The binder covers a patch on a cysteine hydrolase from Dongia where short stretches of helix give way to proline-containing loops. The side chains here are mostly small or nonpolar, and parts of the backbone lie open to solvent.

Target sequence: MTGLHSPLSPSALHVVIDMQVLFDSHPEWGCADLRGILPAVQRMATARPDRTVCTRFVPARNAASAPGCWQRYYRHWHGATLEQAGEAAVELVPELAALPLAGIVDKAGYSAYSSADFVPLLDRLRADTLILSGVETDVCVWATVLSAIDDGRRVVIASDAVGSSNRDTHDATLRIAADRFDLQIELATVDEILAAWPIS

The starting design is a helical minibinder of 79 residues: GWRERLRRLARDDDDSPEGRARRARELAEAALEARGMAEFLAGLAAVLGRPVTEEDYRRAVREVRRTGESIFAALRRLR

Computed backbone of the complex, before any changes:
Amino acid sequence: MTGLHSPLSPSALHVVIDMQVLFDSHPEWGCADLRGILPAVQRMATARPDRTVCTRFVPARNAASAPGCWQRYYRHWHGATLEQAGEAAVELVPELAALPLAGIVDKAGYSAYSSADFVPLLDRLRADTLILSGVETDVCVWATVLSAIDDGRRVVIASDAVGSSNRDTHDATLRIAADRFDLQIELATVDEILAAWPIS
Amino acid sequence: GWRERLRRLARDDDDSPEGRARRARELAEAALEARGMAEFLAGLAAVLGRPVTEEDYRRAVREVRRTGESIFAALRRLR
């Protein structure tokens, strides 16, 4: 872990990736790390609720309605389609659902940037920095990290508030961030983030 | 508990940046401690004196962010 390069501005935005019922308890898509990182996510979300947004991954209704390469994906994972998993699976986990969040953004792809609503939300909130937490480190979190860099934003990964069902690829993702992107990605713990984040 | 936090929040009219930050933190802590949206909305309703839907709450949260007013001031105004 490399810590922060400089203090955070009041305009930093905590973006919580896909902390949903689907990824908590679904028999096939459940992420074991979700419960382990939840207290760390909650600490940041409760400390700065007005600077916290959540994304939700919304599966296709069924494989036939999914675009392109997603059709083969959902034929394999048909239990996770909306038709099979149900609308309740998309909800944020109860521990986050009632928080007075600055926004909730739905996406059908990995990156938060795949939602047309995301950049307008960031601009409305004047988000100069994205602090990323949630699941999965090596999938939706990582895709969002790379998109945020492409968008020219400062990127902080909350290293103790991201998790994955695959520990090897989680670790590999953070190693890539530290080794290849040290000028563009900051890895910091929730303690370090909260100590550096002024009241807005 | 968290219902008492809501009652204190309803009386908190400090318009300073510190007061706004405190209200935001207290609301979030109450929401976390309530152990679910349905219970939390019922707690808001008890303080407000009338029902609060999730849609009402989400709208009020957006208004609080825009104006800095308390969640209860926003809920009263939006109704």

Nothing here has been measured: both the structures and the effects on binding are computed predictions.

In the starting model, L27, A28, E29, A31 and L32 of the binder's second helix lie across target Q42, T46, P49 and A98 to P100. M37 and F40 of the third helix meet target A98. From the fourth, Y57, R58 and R65 hydrogen-bond to the target backbone between A97 and A102, while V61 rests on target P100. Each variant is built on the best design so far, called the baseline, and compared with it. Replacements always refer to binder residues.

## Variant 1: M37I

The predicted binding call for M37I is essentially no change. Methionine in the third helix touches target A98, and isoleucine reaches both A97 and A98. Elsewhere, binder L32 gains target T46 as A28 loses it, and R65 lets go of target A102. Either nonpolar side chain seems to serve, and the baseline stays.

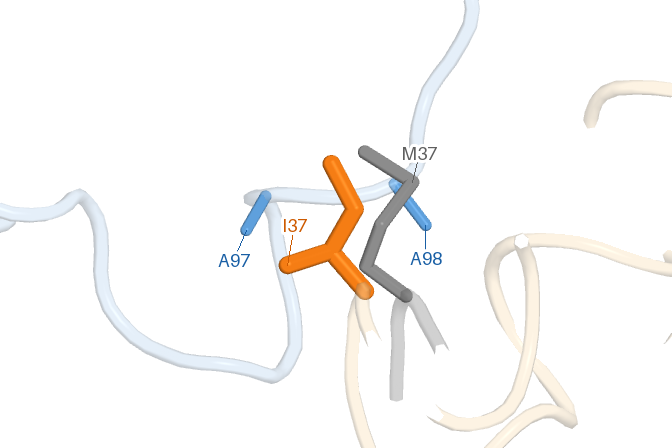
M37I beside target A97 and A98, with the old side chain gray, the new one orange and target residues blue. The close-ups each come from a single predicted structure, whose polar contacts are dashed; the description keeps to bonds found in a majority of the models.

## Variant 2: F40E

Compared with the baseline, the F40E variant is predicted to bind far worse. The phenylalanine lies against target A98, whereas the glutamate variant has no reliable placement on the target. A carboxylate is a poor partner for an alanine methyl group, and losing the ring may also loosen the binder's own core.

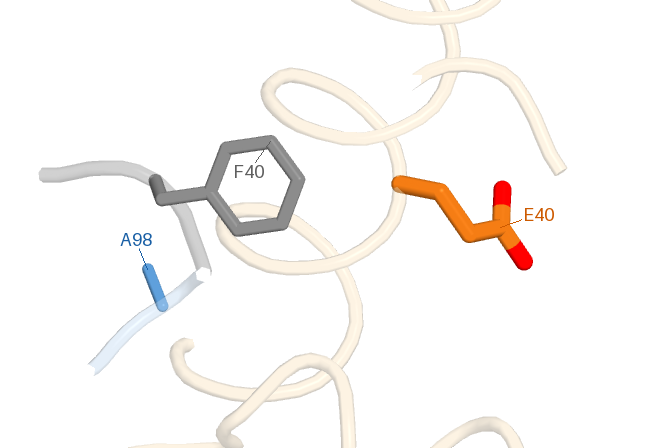
F40E near target A98, with the variant laid onto the earlier pose.

## Variant 3: V61R

The computed effect of V61R on binding is strongly unfavorable. Valine makes a compact nonpolar contact with target P100, and with arginine the model finds no convincing arrangement. The long, charged side chain is probably hard to accommodate so close to the target loop.

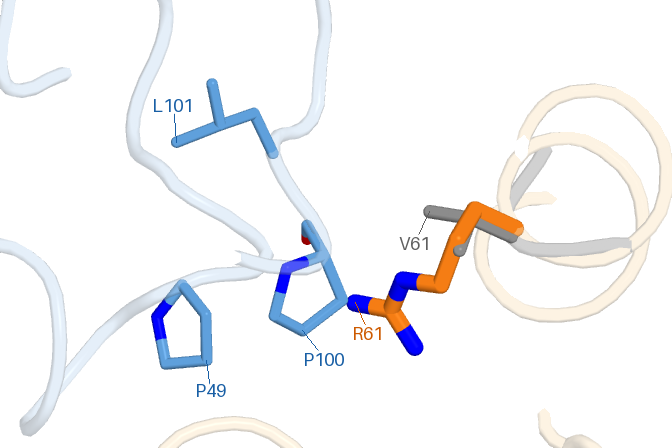
V61R overlaid on the earlier pose, with target P49, P100 and L101.

## Variant 4: R58W

Following R58W, the modelled complex is much less stable. Arginine hydrogen-bonds to the backbone of target A97 and L99, and the tryptophan variant cannot be placed with confidence. A rigid indole presumably cannot reproduce the reach and hydrogen bonding of a guanidinium group on a flexible chain.

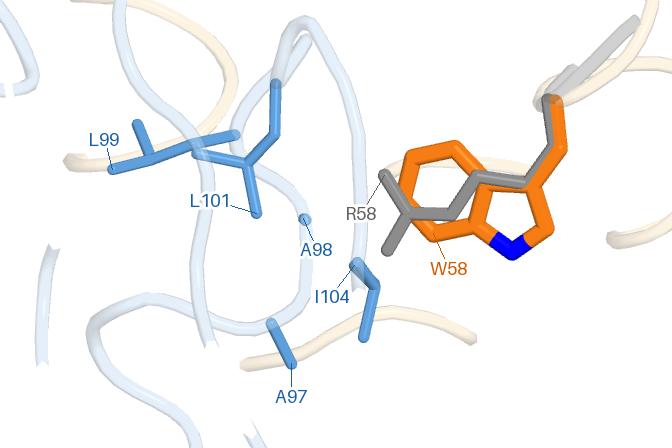
R58W overlaid on the earlier pose, with target A97, A98, L99, L101 and I104.

## Variant 5: L32A and M37S

For L32A with M37S, the predicted call is a loss of binding. Leucine touches target Q42 and methionine touches A98; with both shortened, the binder's position becomes uncertain. The loss of nonpolar surface is a likely cause, though the two replacements cannot be separated.

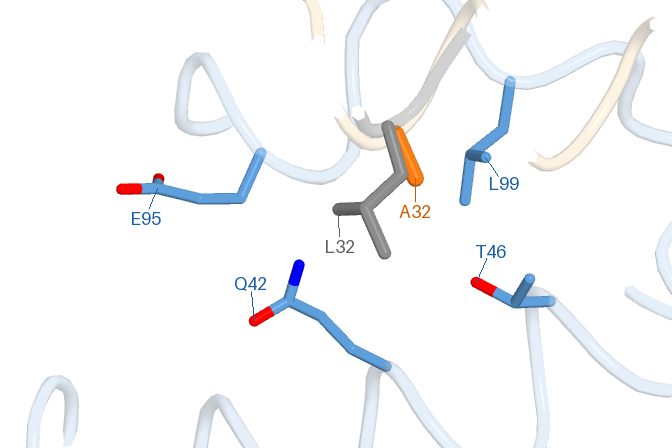
L32A with target Q42, T46, E95 and L99.

## Variant 6: L27D and M37I

The variant carrying L27D and M37I is judged far worse than the baseline in predicted binding. The original residues contact target P100 and A98 respectively, and no dependable pose remains. Since M37I alone is neutral, suspicion falls on L27D, which offers a charge to a proline ring better suited to leucine.

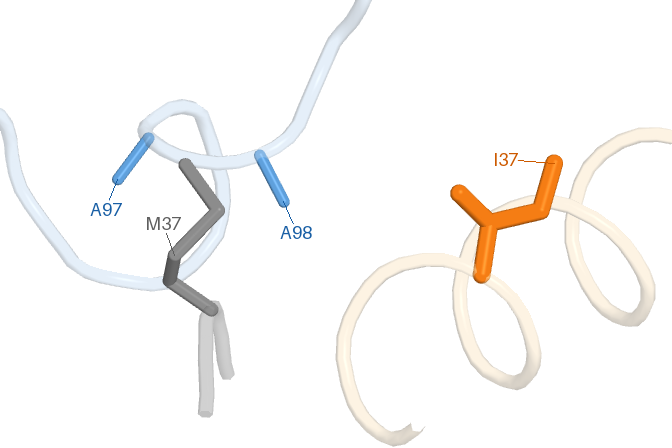
M37I near target A97 and A98, with the variant laid onto the earlier pose.

## Variant 7: Y57L and I71A

Together, Y57L and I71A are computed to be very unfavorable for binding. Tyrosine covers target A98 and P100 and hydrogen-bonds to the A98 backbone, which a leucine side chain cannot do. I71, in the fifth helix, has no lasting target contact but may support the fold. Either replacement could explain why the variant has no settled placement.

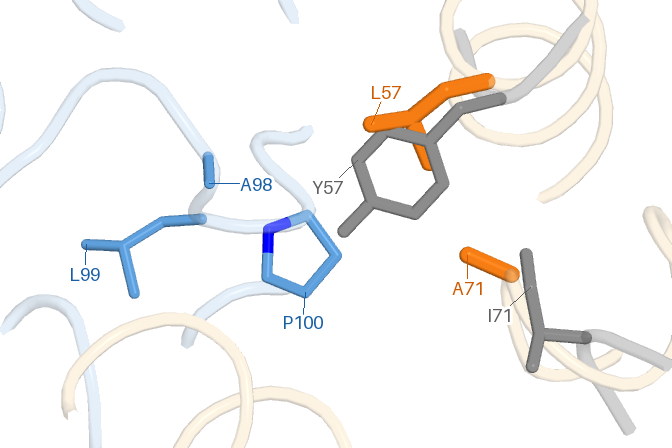
Y57L and I71A overlaid on the earlier pose, with target A98, L99 and P100.

## Variant 8: A28L and V61F

With A28L and V61F, the predicted complex is far less stable. A28 nestles among target T46, P49 and P100, and V61 also meets P100. Both replacements add bulk around the same proline, so crowding is a plausible reason that no clear pose emerges.

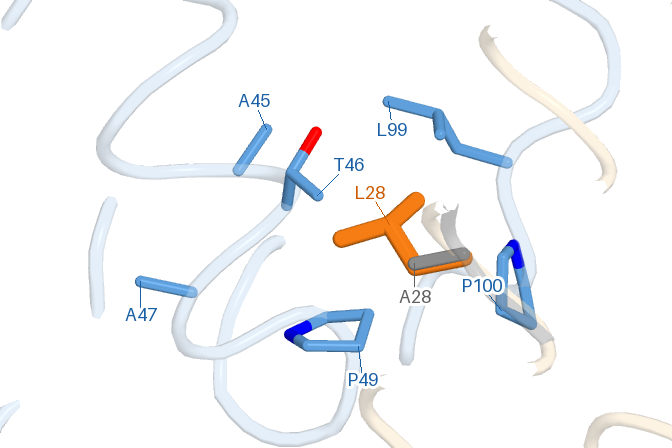
A28L overlaid on the earlier pose, with target A45, T46, A47, P49, L99 and P100.

## Variant 9: R25Y

The computed call for R25Y is no appreciable change in binding. Arginine only grazes target T46, and tyrosine makes no persistent contact. Binder M37 and R58 pick up target A97 and I104 respectively, while A28 loses T46 and P49. Position 25 appears peripheral in this pose, and the starting design remains the baseline.

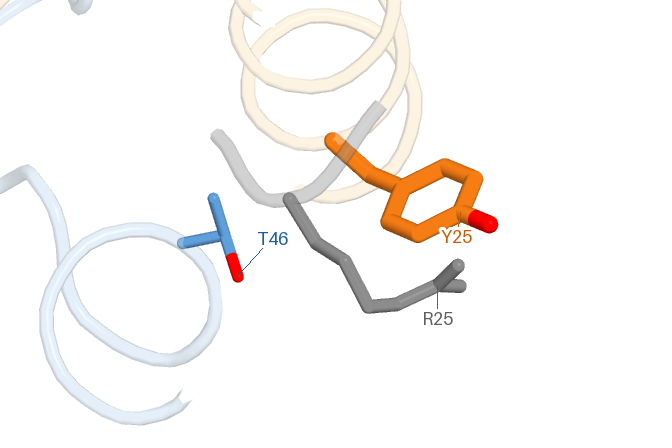
R25Y beside target T46.

## Variant 10: A31V and R59E

Set against the baseline, the variant with A31V and R59E is predicted to bind better. A31 touches target A98 and L99, while the valine rests on L99; position 59 makes no steady contact before or after.

The binder also shifts. Its A21 reaches target D50, and A24 and R25 reach P49, while L32, F40 and V61 give up their packing against Q42, A98 and P100 respectively. The larger valine may reseat the second helix, but the charge reversal could also contribute. Both replacements enter the baseline.

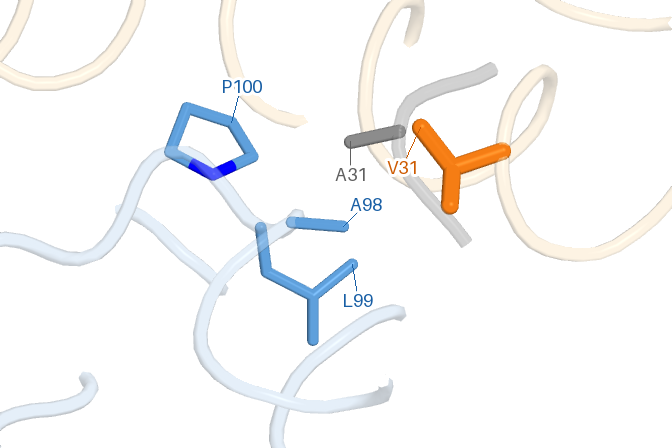
A31V with target A98, L99 and P100.

## Variant 11: V61Q

The predicted effect of V61Q is strongly favorable for binding. In the shifted pose, valine merely brushes target A98, L99 and P100, whereas glutamine hydrogen-bonds to the backbone of A97 and L99. This apparently outweighs the loss of binder L32's contact with target T46 and of R65's hydrogen bond to the L101 backbone.

A neutral amide can both donate and accept hydrogen bonds, which suits exposed backbone. It is also shorter than the arginine tried here, although that comparison spans different poses. V61Q is carried forward.

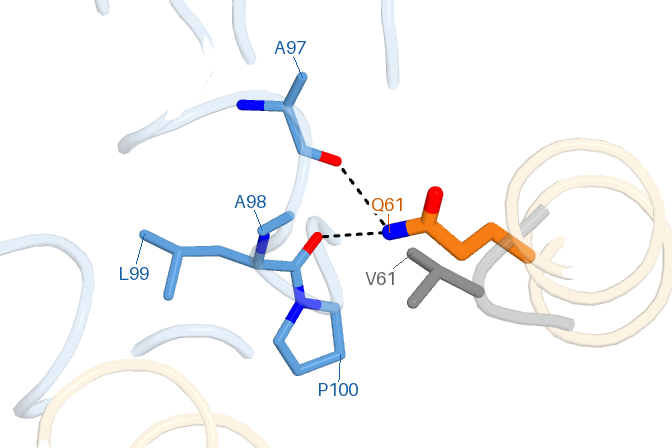
V61Q with target A97, A98, L99 and P100.

## Variant 12: R65E

After R65E, the modelled complex is much less stable. Arginine now lies along target L101, A102, G103 and I104, while glutamate only skims A102 and R124. Neither the opposite charge of target R124 nor a new hydrogen bond from binder Q61 to the A98 backbone compensates. The long arginine seems valuable for the surface it covers.

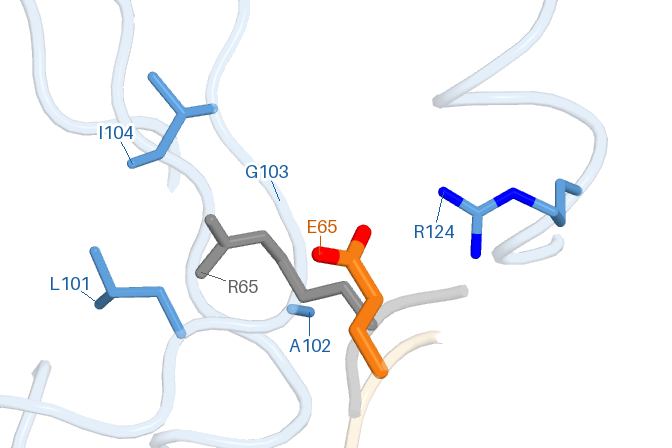
R65E with target L101, A102, G103, I104 and R124.

## Variant 13: V31I and R65P

The predicted binding call for V31I with R65P is a loss. Isoleucine keeps the contacts that valine makes in the baseline, with target A98 and L99, but proline retains only A102 of the stretch arginine covers. Binder R25 gains target A47 and Q61 gains A98, while A21 leaves D50. Reduced coverage at position 65 would agree with R65E, and proline may distort the helix, but V31I is not tested alone.

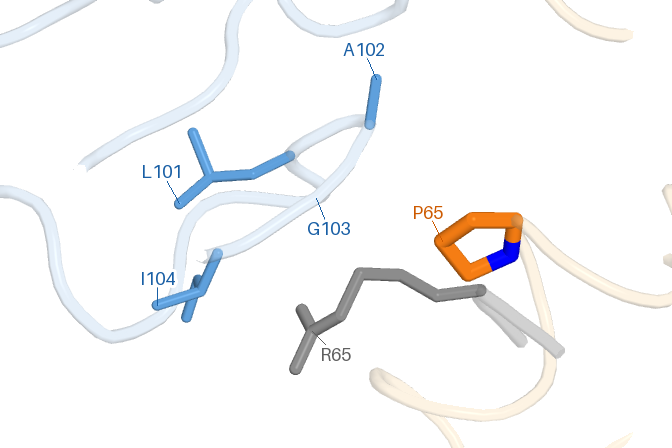
R65P with target L101, A102, G103 and I104.

## Variant 14: A21L and A24S

The variant combining A21L and A24S is expected to bind worse than the baseline. Leucine preserves the contact with target D50, but serine hardly meets P49, D50 and P100, against which A24 sits snugly. Binder L32 regains target T46, and R65 loses G103. A hydroxyl may suit the prolines poorly, or the larger leucine may lift the helix away.

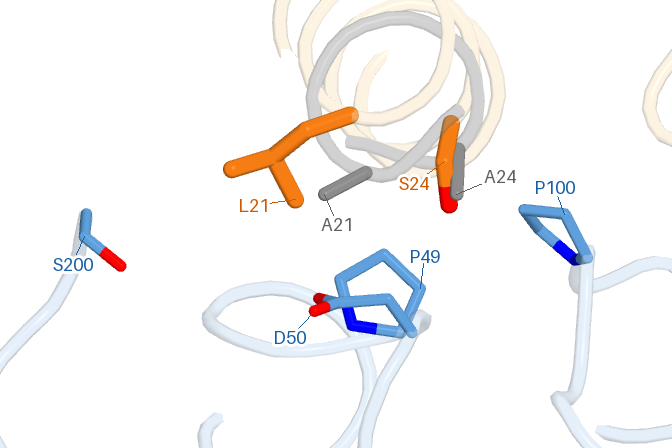
A21L and A24S with target P49, D50, P100 and S200.

## Variant 15: R25K

In the prediction, R25K is about neutral for binding. Arginine now touches target P49 and I199 and hydrogen-bonds to the S200 backbone. Lysine bonds to the T46 backbone instead, and binder Q61 adds a bond to that of target A98. As with R25Y, no particular contact at this position seems essential. The baseline keeps arginine.

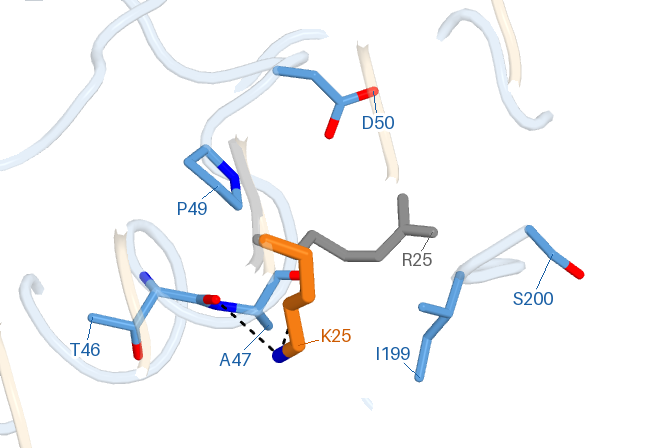
R25K with target T46, A47, P49, D50, I199 and S200.

## Variant 16: V31A and Y57F

Following V31A and Y57F, the computed complex is far less stable, and its arrangement is uncertain. Alanine offers less surface than valine to target A98 and L99, and phenylalanine lacks the hydroxyl with which tyrosine can bond to the A98 backbone. The starting design docks with alanine at 31, which hints that the hydroxyl matters, without isolating it.

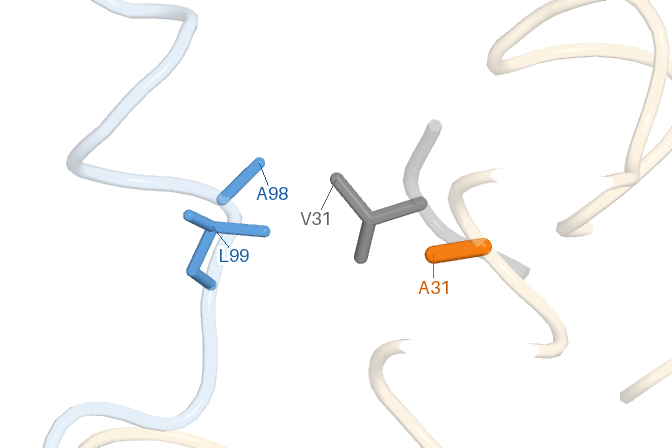
V31A with target A98 and L99.

## Variant 17: Y57R and R58M

For Y57R with R58M, the predicted call is a large loss of binding. Y57 and R58 each touch the target and hydrogen-bond to its backbone, at A98 and A97 respectively. The variant has no credible docking position. Methionine cannot make arginine's hydrogen bonds, and an arginine moved one place along the helix probably replaces neither those nor the tyrosine ring.

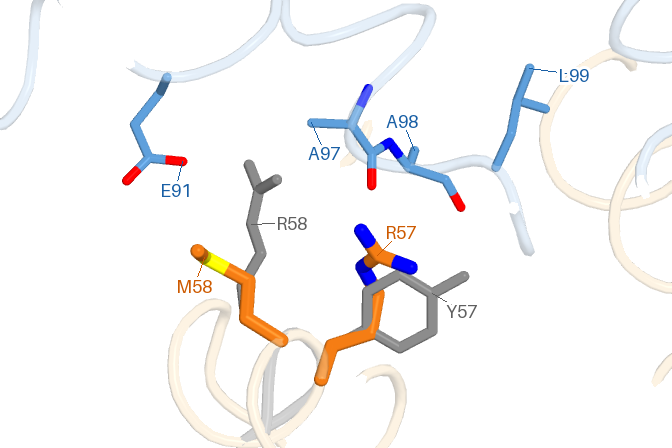
Y57R and R58M overlaid on the earlier pose, with target E91, A97, A98 and L99.

## Variant 18: V31P

Relative to the baseline, the V31P variant is predicted to bind far worse. Valine sits against target A98 and L99, and with proline the model cannot settle on a pose. Proline has no backbone NH and probably disrupts the second helix where it meets the target.

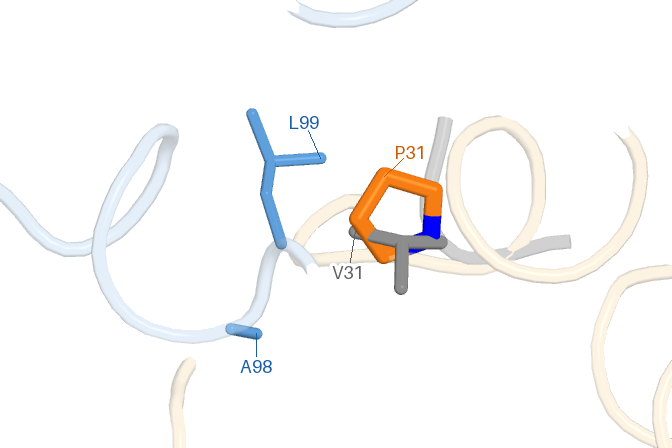
V31P with target A98 and L99.

## The resulting design

The best design is variant 11, which carries A31V, R59E and V61Q. It is predicted to bind far better than the start, and its interface is modelled with confidence.

Final sequence: GWRERLRRLARDDDDSPEGRARRARELAEAVLEARGMAEFLAGLAAVLGRPVTEEDYREAQREVRRTGESIFAALRRLR

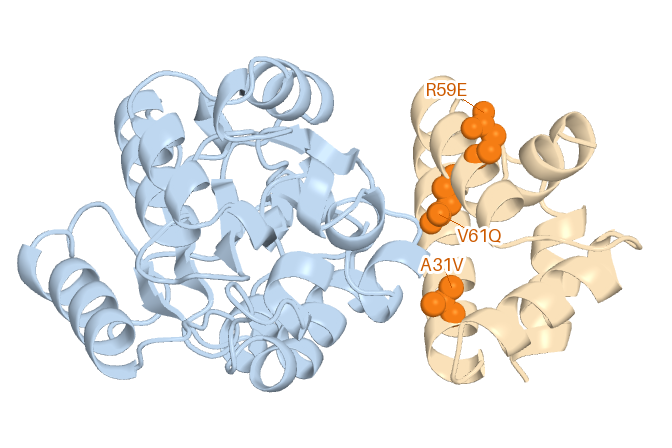
The whole final complex, with the target pale blue, the binder pale orange and side chains that differ from the start as orange spheres.

## What this target asks of a binder

The predictions favor hydrogen bonds to the exposed backbone of target A97 to L99, supplied by binder Y57, R58 and Q61. Glutamine at 61 has the clearest support from a single replacement, and every variant that removes Y57 or R58 fares far worse. Beside them, the models prefer a long side chain, R65, lying along target L101 to I104.

Around these bonds, the predictions favor close nonpolar packing: small A24 and A28 against target P49 and P100, L27 on P100, V31 on A98 and L99, and methionine or isoleucine at 37 against A98. Much of this evidence comes from paired replacements, so individual preferences are less certain. Position 25, at the rim, is tolerant.

The models disfavor acidic residues at binder positions 40 and 65 and probably 27, arginine at 61 in the starting pose, added bulk around target P100, and proline within the contacting helices.